# Editing an antibody Fv against a bacterial response regulatory domain-containing protein

Target sequence: MNVLIVDDALVIRKNLTKFFNNLGHKVLSEAKNGAEAVVLCKTINEKIDLITMDITMPEMDGIEATKLIKEILPDVNIIMITSHGQEELVSESLKVGAKNFVLKPITEEKLEHVIGTLYKEYAKEEDEELIDEA

Starting Fv: VH: EVQLLESGGGLVQPGGSLRLSCAASGFTLSDKFMAWVRQAPGKGLEWVSLLNGNRGQRYYADSVKGRFTISRDNSKNTLFLQMNRLRVEDTAVYFCVRVDTKLQGVFELWGRGTLVTVSS VL: DIQMTQSPSTLSASVGDRVTMTCRASQTITNLVAWYQQKPGKAPKLLIYQASKLQSGIPSRFSGSGSGTEFTLTISSLQPDDVATYYCQQYLLFWTFGLGTKVEIK

Structure prediction before any mutation:
Amino acid sequence: MNVLIVDDALVIRKNLTKFFNNLGHKVLSEAKNGAEAVVLCKTINEKIDLITMDITMPEMDGIEATKLIKEILPDVNIIMITSHGQEELVSESLKVGAKNFVLKPITEEKLEHVIGTLYKEYAKEEDEELIDEA
Amino acid sequence: EVQLLESGGGLVQPGGSLRLSCAASGFTLSDKFMAWVRQAPGKGLEWVSLLNGNRGQRYYADSVKGRFTISRDNSKNTLFLQMNRLRVEDTAVYFCVRVDTKLQGVFELWGRGTLVTVSS
Amino acid sequence: DIQMTQSPSTLSASVGDRVTMTCRASQTITNLVAWYQQKPGKAPKLLIYQASKLQSGIPSRFSGSGSGTEFTLTISSLQPDDVATYYCQQYLLFWTFGLGTKVEIK
């Protein structure tokens, strides 16, 4: 997959780049805030398959960026990168078009799992089975 | 000597079709972001369509979706706008535009425009 | 959709005057505003991008300012060559223009 990484912290962007490369994915570019991410979605020449989106960022947060990006790239998968205590913001981001989320600290295993669920109808069917127990 | 030259404008009846051409010179069009912008007589500017460089992603203003198609022929270094089911409201000068992606998507190079008149 | 409201619609001033026109976005667009000059019968010409950056070849009497939702274009000393219609444009989400400010000499 072709990946765009959006986070205001350099260390997080570098870690995510390493994890995606190890998983055999290409990181097309990075953005330091939501507005840069929106601009890259309009201006990058390659197809963007996946965006990792931090929620709290300067200039434009990840929720507003997700909303705008889904207008530009309706089919793109957006995975929120979230911290403990951001549950309400995660819920809001899902309502505006985010596909899923990953709780910090981010690990290669967490990313591989979330990416795996994007590719499989089977993961959807397993979720339906779990819902039956509730 | 970088320039854009539009052609193919003219008079057409409502419901008719017209194809605009934009010849690019002094640069290679195939990896550039290109757009069409129109201006009705005595009115302001309206973005119509954009073609994303190598990927060929196409975007349209709501006013033209389903009726207009942006395309290019890389062998002729030429951008096109196919306009179908034309309406009186489509009457305008149509500008071909190159989008500068290094400047985050501004309309940096404009052609001289070609006039489309939709009238019975 | 992000709407751009431009004012005034017409501005008359004397040669040498400082003139200012404004543009308001319906939501924050950060600094992603461009300003264009258009003379009758001509294509628009880019003057300002990223709210305040002057395009190459544009005279330094043109300047832009603002961020968020409020933006201005200023001509520090109006010249006869500056008679034109000026358009602001947001380019954060697709592309939307203001209705223009026509600048005239008294």

The site on this response regulatory domain-containing protein comprised two helical stretches, A35 to T43 and L68 to I72, and loop residues including N45 and M60. Initially, the heavy chain (HC) lay mainly against T43 to K47, while the light chain (LC) met K42 and a largely nonpolar surface spanning both helices.

Binder residues are marked HC or LC, and unmarked residues belong to the target; numbering is sequential along each chain. All structures and outcomes here were computed, not measured. Each step was compared with the baseline, the best design up to that point.

## Step 1: HC G53D and HC T101V

It would seem that HC G53D with HC T101V left predicted affinity lower, so the baseline stood. In CDR-H2, the aspartate lost the glycine's faint contact with N45, while in CDR-H3 valine rested against T43 as threonine had. Elsewhere, LC T30 gained A35 and LC L92 lost L68. Neither edit could be blamed individually.

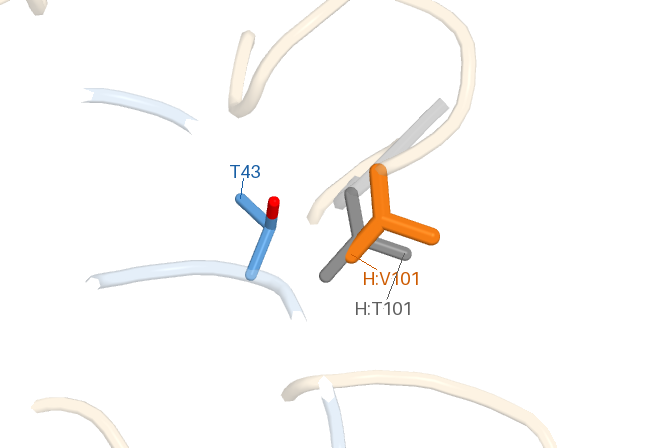
HC T101V beside T43, with the old side chain in gray, the new one in orange and the target in blue. Here and below, any dashes link polar atoms that lie close in one sampled model; a bond that most other predictions lack is treated as absent in the text.

## Step 2: LC L92G

Consider LC L92G: predicted affinity fell far below the baseline, and the edit was dropped. This CDR-L3 leucine had lain against V38, M60 and L68, with a backbone hydrogen bond to K42. The variant could not be placed reliably, plausibly because glycine removed the nonpolar contacts and loosened the loop.

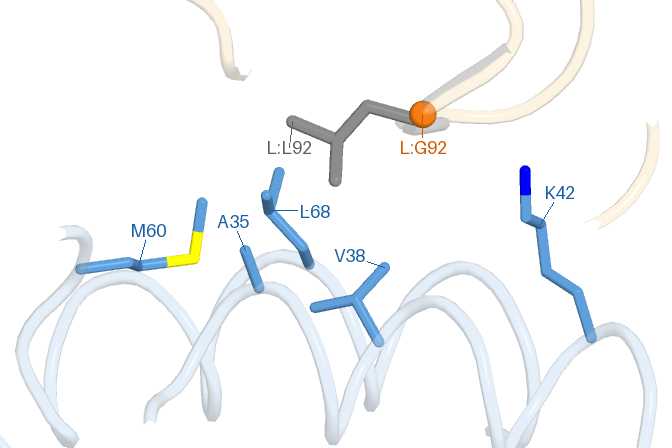
LC L92G laid onto the earlier pose, near V38, K42, M60 and L68.

## Step 3: HC Y59T and LC L92F

In our computational screen, HC Y59T with LC L92F was predicted to strengthen binding, and both edits entered the baseline. The phenylalanine kept V38, M60 and the backbone bond to K42, exchanging L68 for A35 and V39. Its broad ring may have covered the helix better.

HC T59 gave up the tyrosine's contact with I72, but HC Q57 took over the hydrogen bond to that residue's backbone. HC Q104 also gained a backbone bond to K42, while LC L93 lost E71. This step alone did not separate the edits.

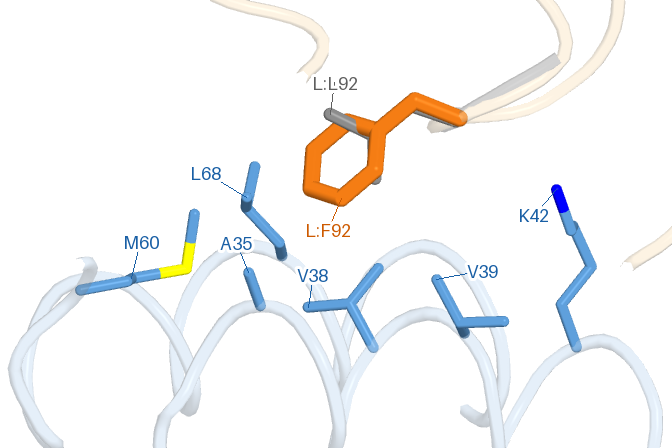
LC L92F among A35, V38, V39 and M60, with the old binder laid onto the new pose.

## Step 4: HC F33Y and HC G53Q

As for HC F33Y with HC G53Q, modelled binding suffered severely, and neither was kept. HC F33, in CDR-H1, had rested against T43 and N45, and HC G53 had grazed N45. Added bulk may have crowded this loop, although no dependable pose emerged to show it.

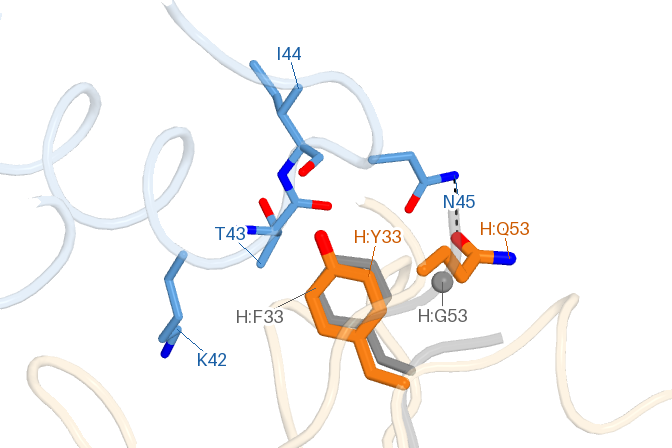
HC F33Y and HC G53Q beside K42 to N45.

## Step 5: HC D31N and HC F33P

Predicted binding after HC D31N and HC F33P was much weaker, leaving the baseline unchanged. HC D31 had bonded to N45 through the backbone, close to the HC F33 ring. The variant's placement was uncertain; proline might have both removed an aromatic contact and distorted CDR-H1.

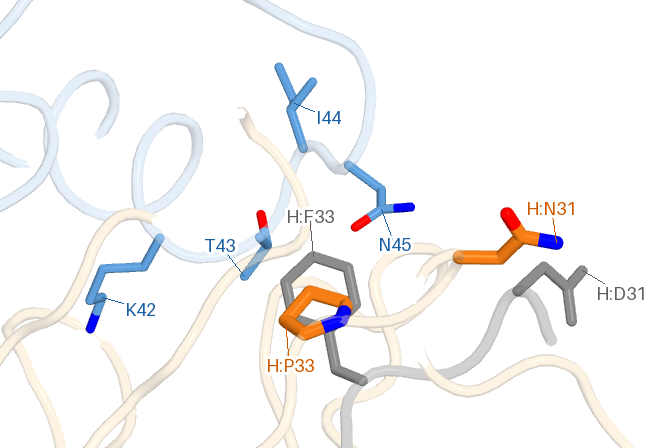
HC F33P and HC D31N near T43, I44 and N45.

## Step 6: HC N54Y

HC N54Y appeared to leave computed affinity lower and was set aside. Tyrosine retained the asparagine's backbone bond and packing with N45 and also reached E46 and K47, while LC F92 gained L68. These added contacts did not explain the decline.

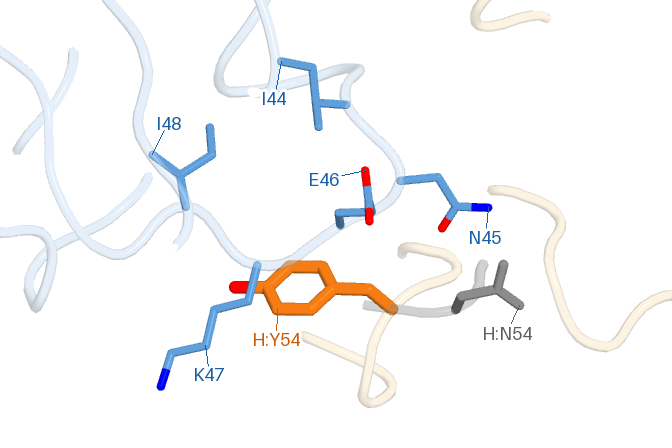
HC N54Y alongside N45, E46 and K47.

## Step 7: HC F33I and HC N54L

Consider HC F33I with HC N54L: predicted affinity was lowered, and the baseline remained. Isoleucine held T43 but not N45, and leucine touched N45 without the former backbone bond. HC N52 gained a bond to the I44 backbone, whereas HC Q104 lost its bond to K42. A looser hold on N45 was one possible cause.

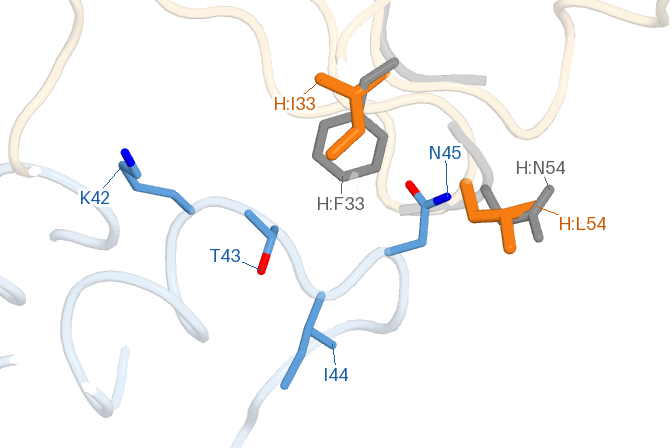
HC F33I and HC N54L near T43 and N45.

## Step 8: LC F92I

In the screen, LC F92I was predicted to weaken binding greatly and was rejected. The ring had spanned A35, V38, V39 and M60, but isoleucine yielded no trustworthy pose. Because leucine had supported one, shape probably mattered alongside hydrophobicity: isoleucine branches closer to the backbone.

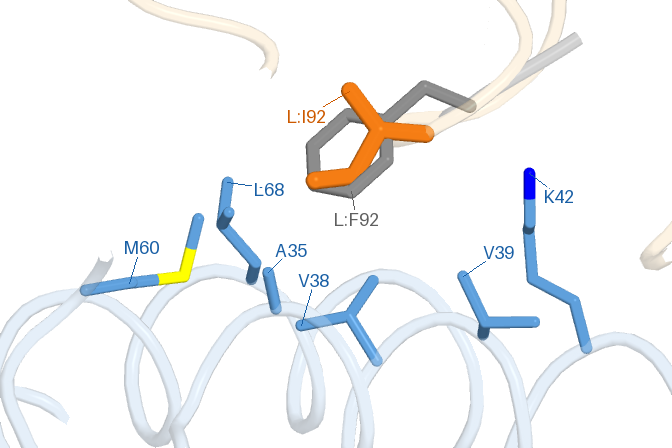
LC F92I among A35, V38, V39 and M60.

## Step 9: HC D31K and LC L32M

With HC D31K and LC L32M, predicted binding suffered badly, and both were discarded. Methionine settled against V39, where leucine had only brushed V39 and K42. However, the lysine made no lasting contact, the aspartate's backbone bond to N45 disappeared, and HC T101 left T43. These HC losses may have outweighed any LC gain.

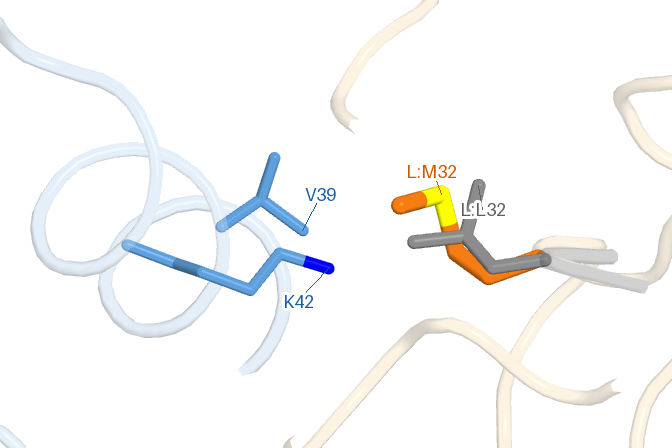
LC L32M beside V39 and K42.

## Step 10: HC F33Y and LC F92D

Modelled binding after HC F33Y and LC F92D was far weaker, so the baseline held. No reliable complex was obtained. Aspartate would put a charge where the LC ring had covered nonpolar residues, a likely penalty, though the new HC hydroxyl near T43 and N45 could also have contributed.

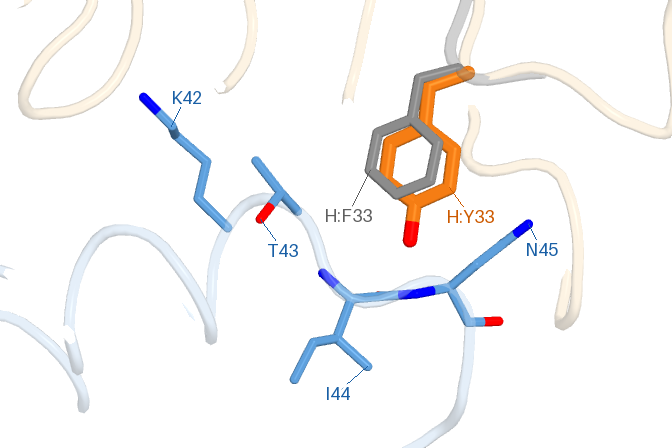
HC F33Y laid onto the earlier pose, beside K42 to N45.

## Step 11: LC F92L

It would seem that reverting through LC F92L left predicted affinity lower, so phenylalanine stayed. Leucine kept A35, V38, M60 and the K42 backbone bond but missed V39. HC R55 also lost K47, and HC Q104 its bond to K42. This single edit showed that the ring itself was favored, supporting its role in step 3.

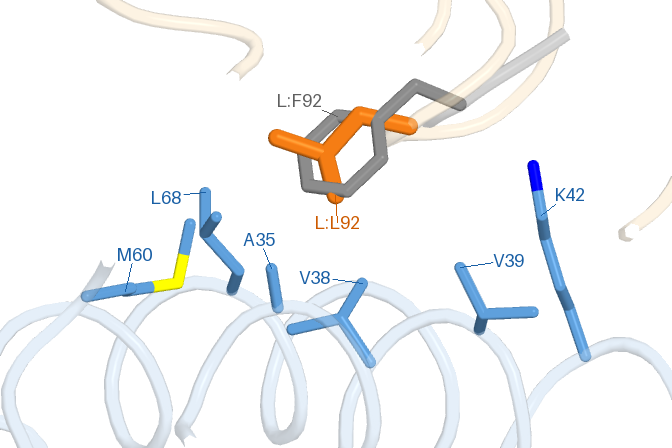
LC F92L among A35, V38, V39 and M60.

## Step 12: HC N52K and LC T30Y

Consider HC N52K with LC T30Y: predicted affinity was raised, and the pair joined the baseline. Where asparagine had scarcely reached N45, lysine hydrogen-bonded to the backbones of C41 and I44. Carbonyls exposed at a helix end often suit an ammonium group.

In CDR-L1, tyrosine replaced a glancing contact with A35 by packing against both A35 and M60. LC F92 gained L68, although HC D31 lost its bond to N45 and HC N54 its packing there. Either edit, or both, could have supplied the benefit.

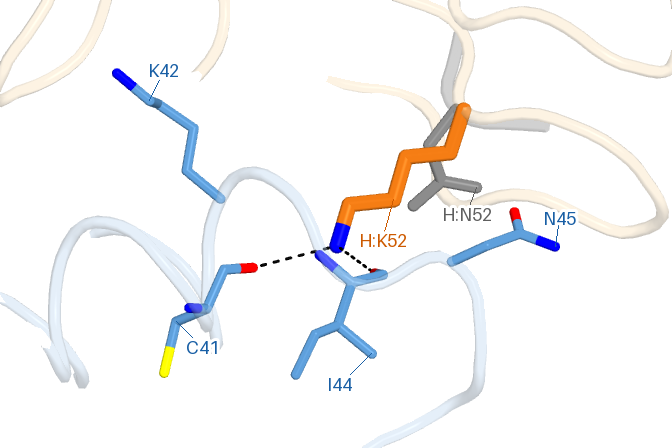
HC N52K beside C41, K42, I44 and N45.

## Step 13: LC F92Y and LC W95T

Our screen predicted that LC F92Y with LC W95T would weaken binding sharply, and neither was retained. LC F92 had covered the nonpolar patch and LC W95 had flanked K42; the variant had no convincing placement. Burying a hydroxyl and removing the large indole were both plausible costs.

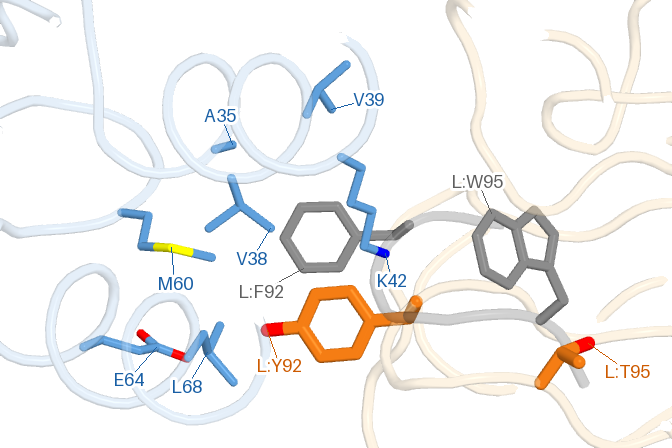
LC F92Y and LC W95T near V38, K42, M60 and L68.

## Step 14: LC L93F

Predicted binding after LC L93F was stronger, and the edit was kept. Phenylalanine preserved the leucine's contacts with L68 and I72 and added E71. Broader coverage of this helix apparently outweighed two losses, the contact of LC F94 with E71 and the bond from HC Q104 to K42.

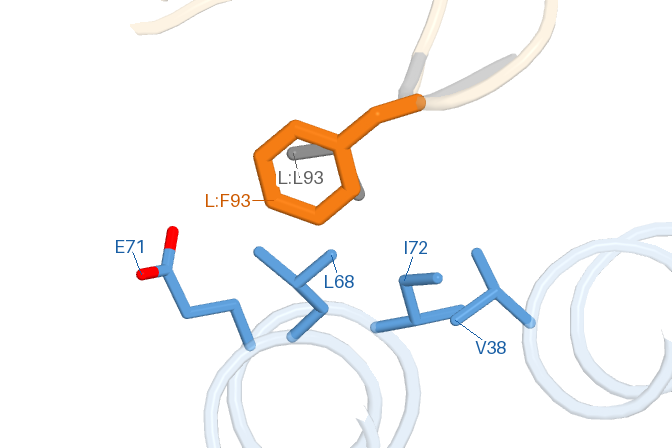
LC L93F beside V38, L68, E71 and I72.

## The final design and the target's preferences

The best design carried HC N52K, HC Y59T, LC T30Y, LC L92F and LC L93F. It had a confidently modelled interface and was predicted to bind far better than the starting Fv.

Final Fv: VH: EVQLLESGGGLVQPGGSLRLSCAASGFTLSDKFMAWVRQAPGKGLEWVSLLKGNRGQRTYADSVKGRFTISRDNSKNTLFLQMNRLRVEDTAVYFCVRVDTKLQGVFELWGRGTLVTVSS VL: DIQMTQSPSTLSASVGDRVTMTCRASQTIYNLVAWYQQKPGKAPKLLIYQASKLQSGIPSRFSGSGSGTEFTLTISSLQPDDVATYYCQQYFFFWTFGLGTKVEIK

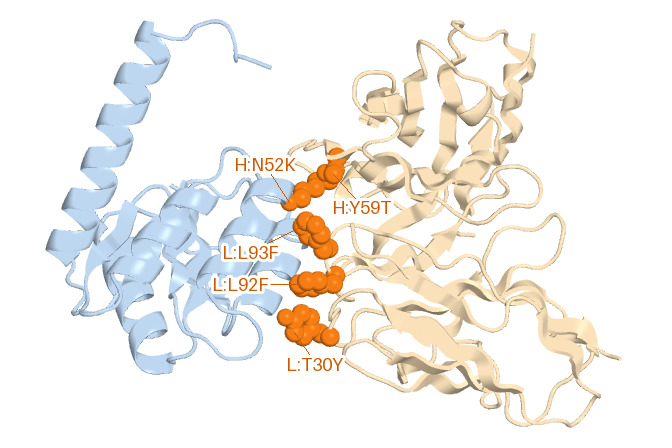
The final complex, with the target in pale blue, the binder in pale orange and the changed side chains as orange spheres.

The predictions favored aromatic coverage of the two helices: LC F92 across A35, V38, V39, M60 and L68, and LC F93 along L68, E71 and I72. K42 was held by LC W95 and by backbone bonds from LC Y91 and LC F92. A long hydrogen-bond donor, HC K52, and another ring, LC Y30, were favored as a pair.

The predictions argued against glycine or isoleucine in place of LC F92 and, less strongly, against leucine there or tyrosine in place of HC N54. They also favored retaining HC F33 and the small HC G53 beside N45, along with HC D31 and LC W95, although these were only ever replaced alongside other edits.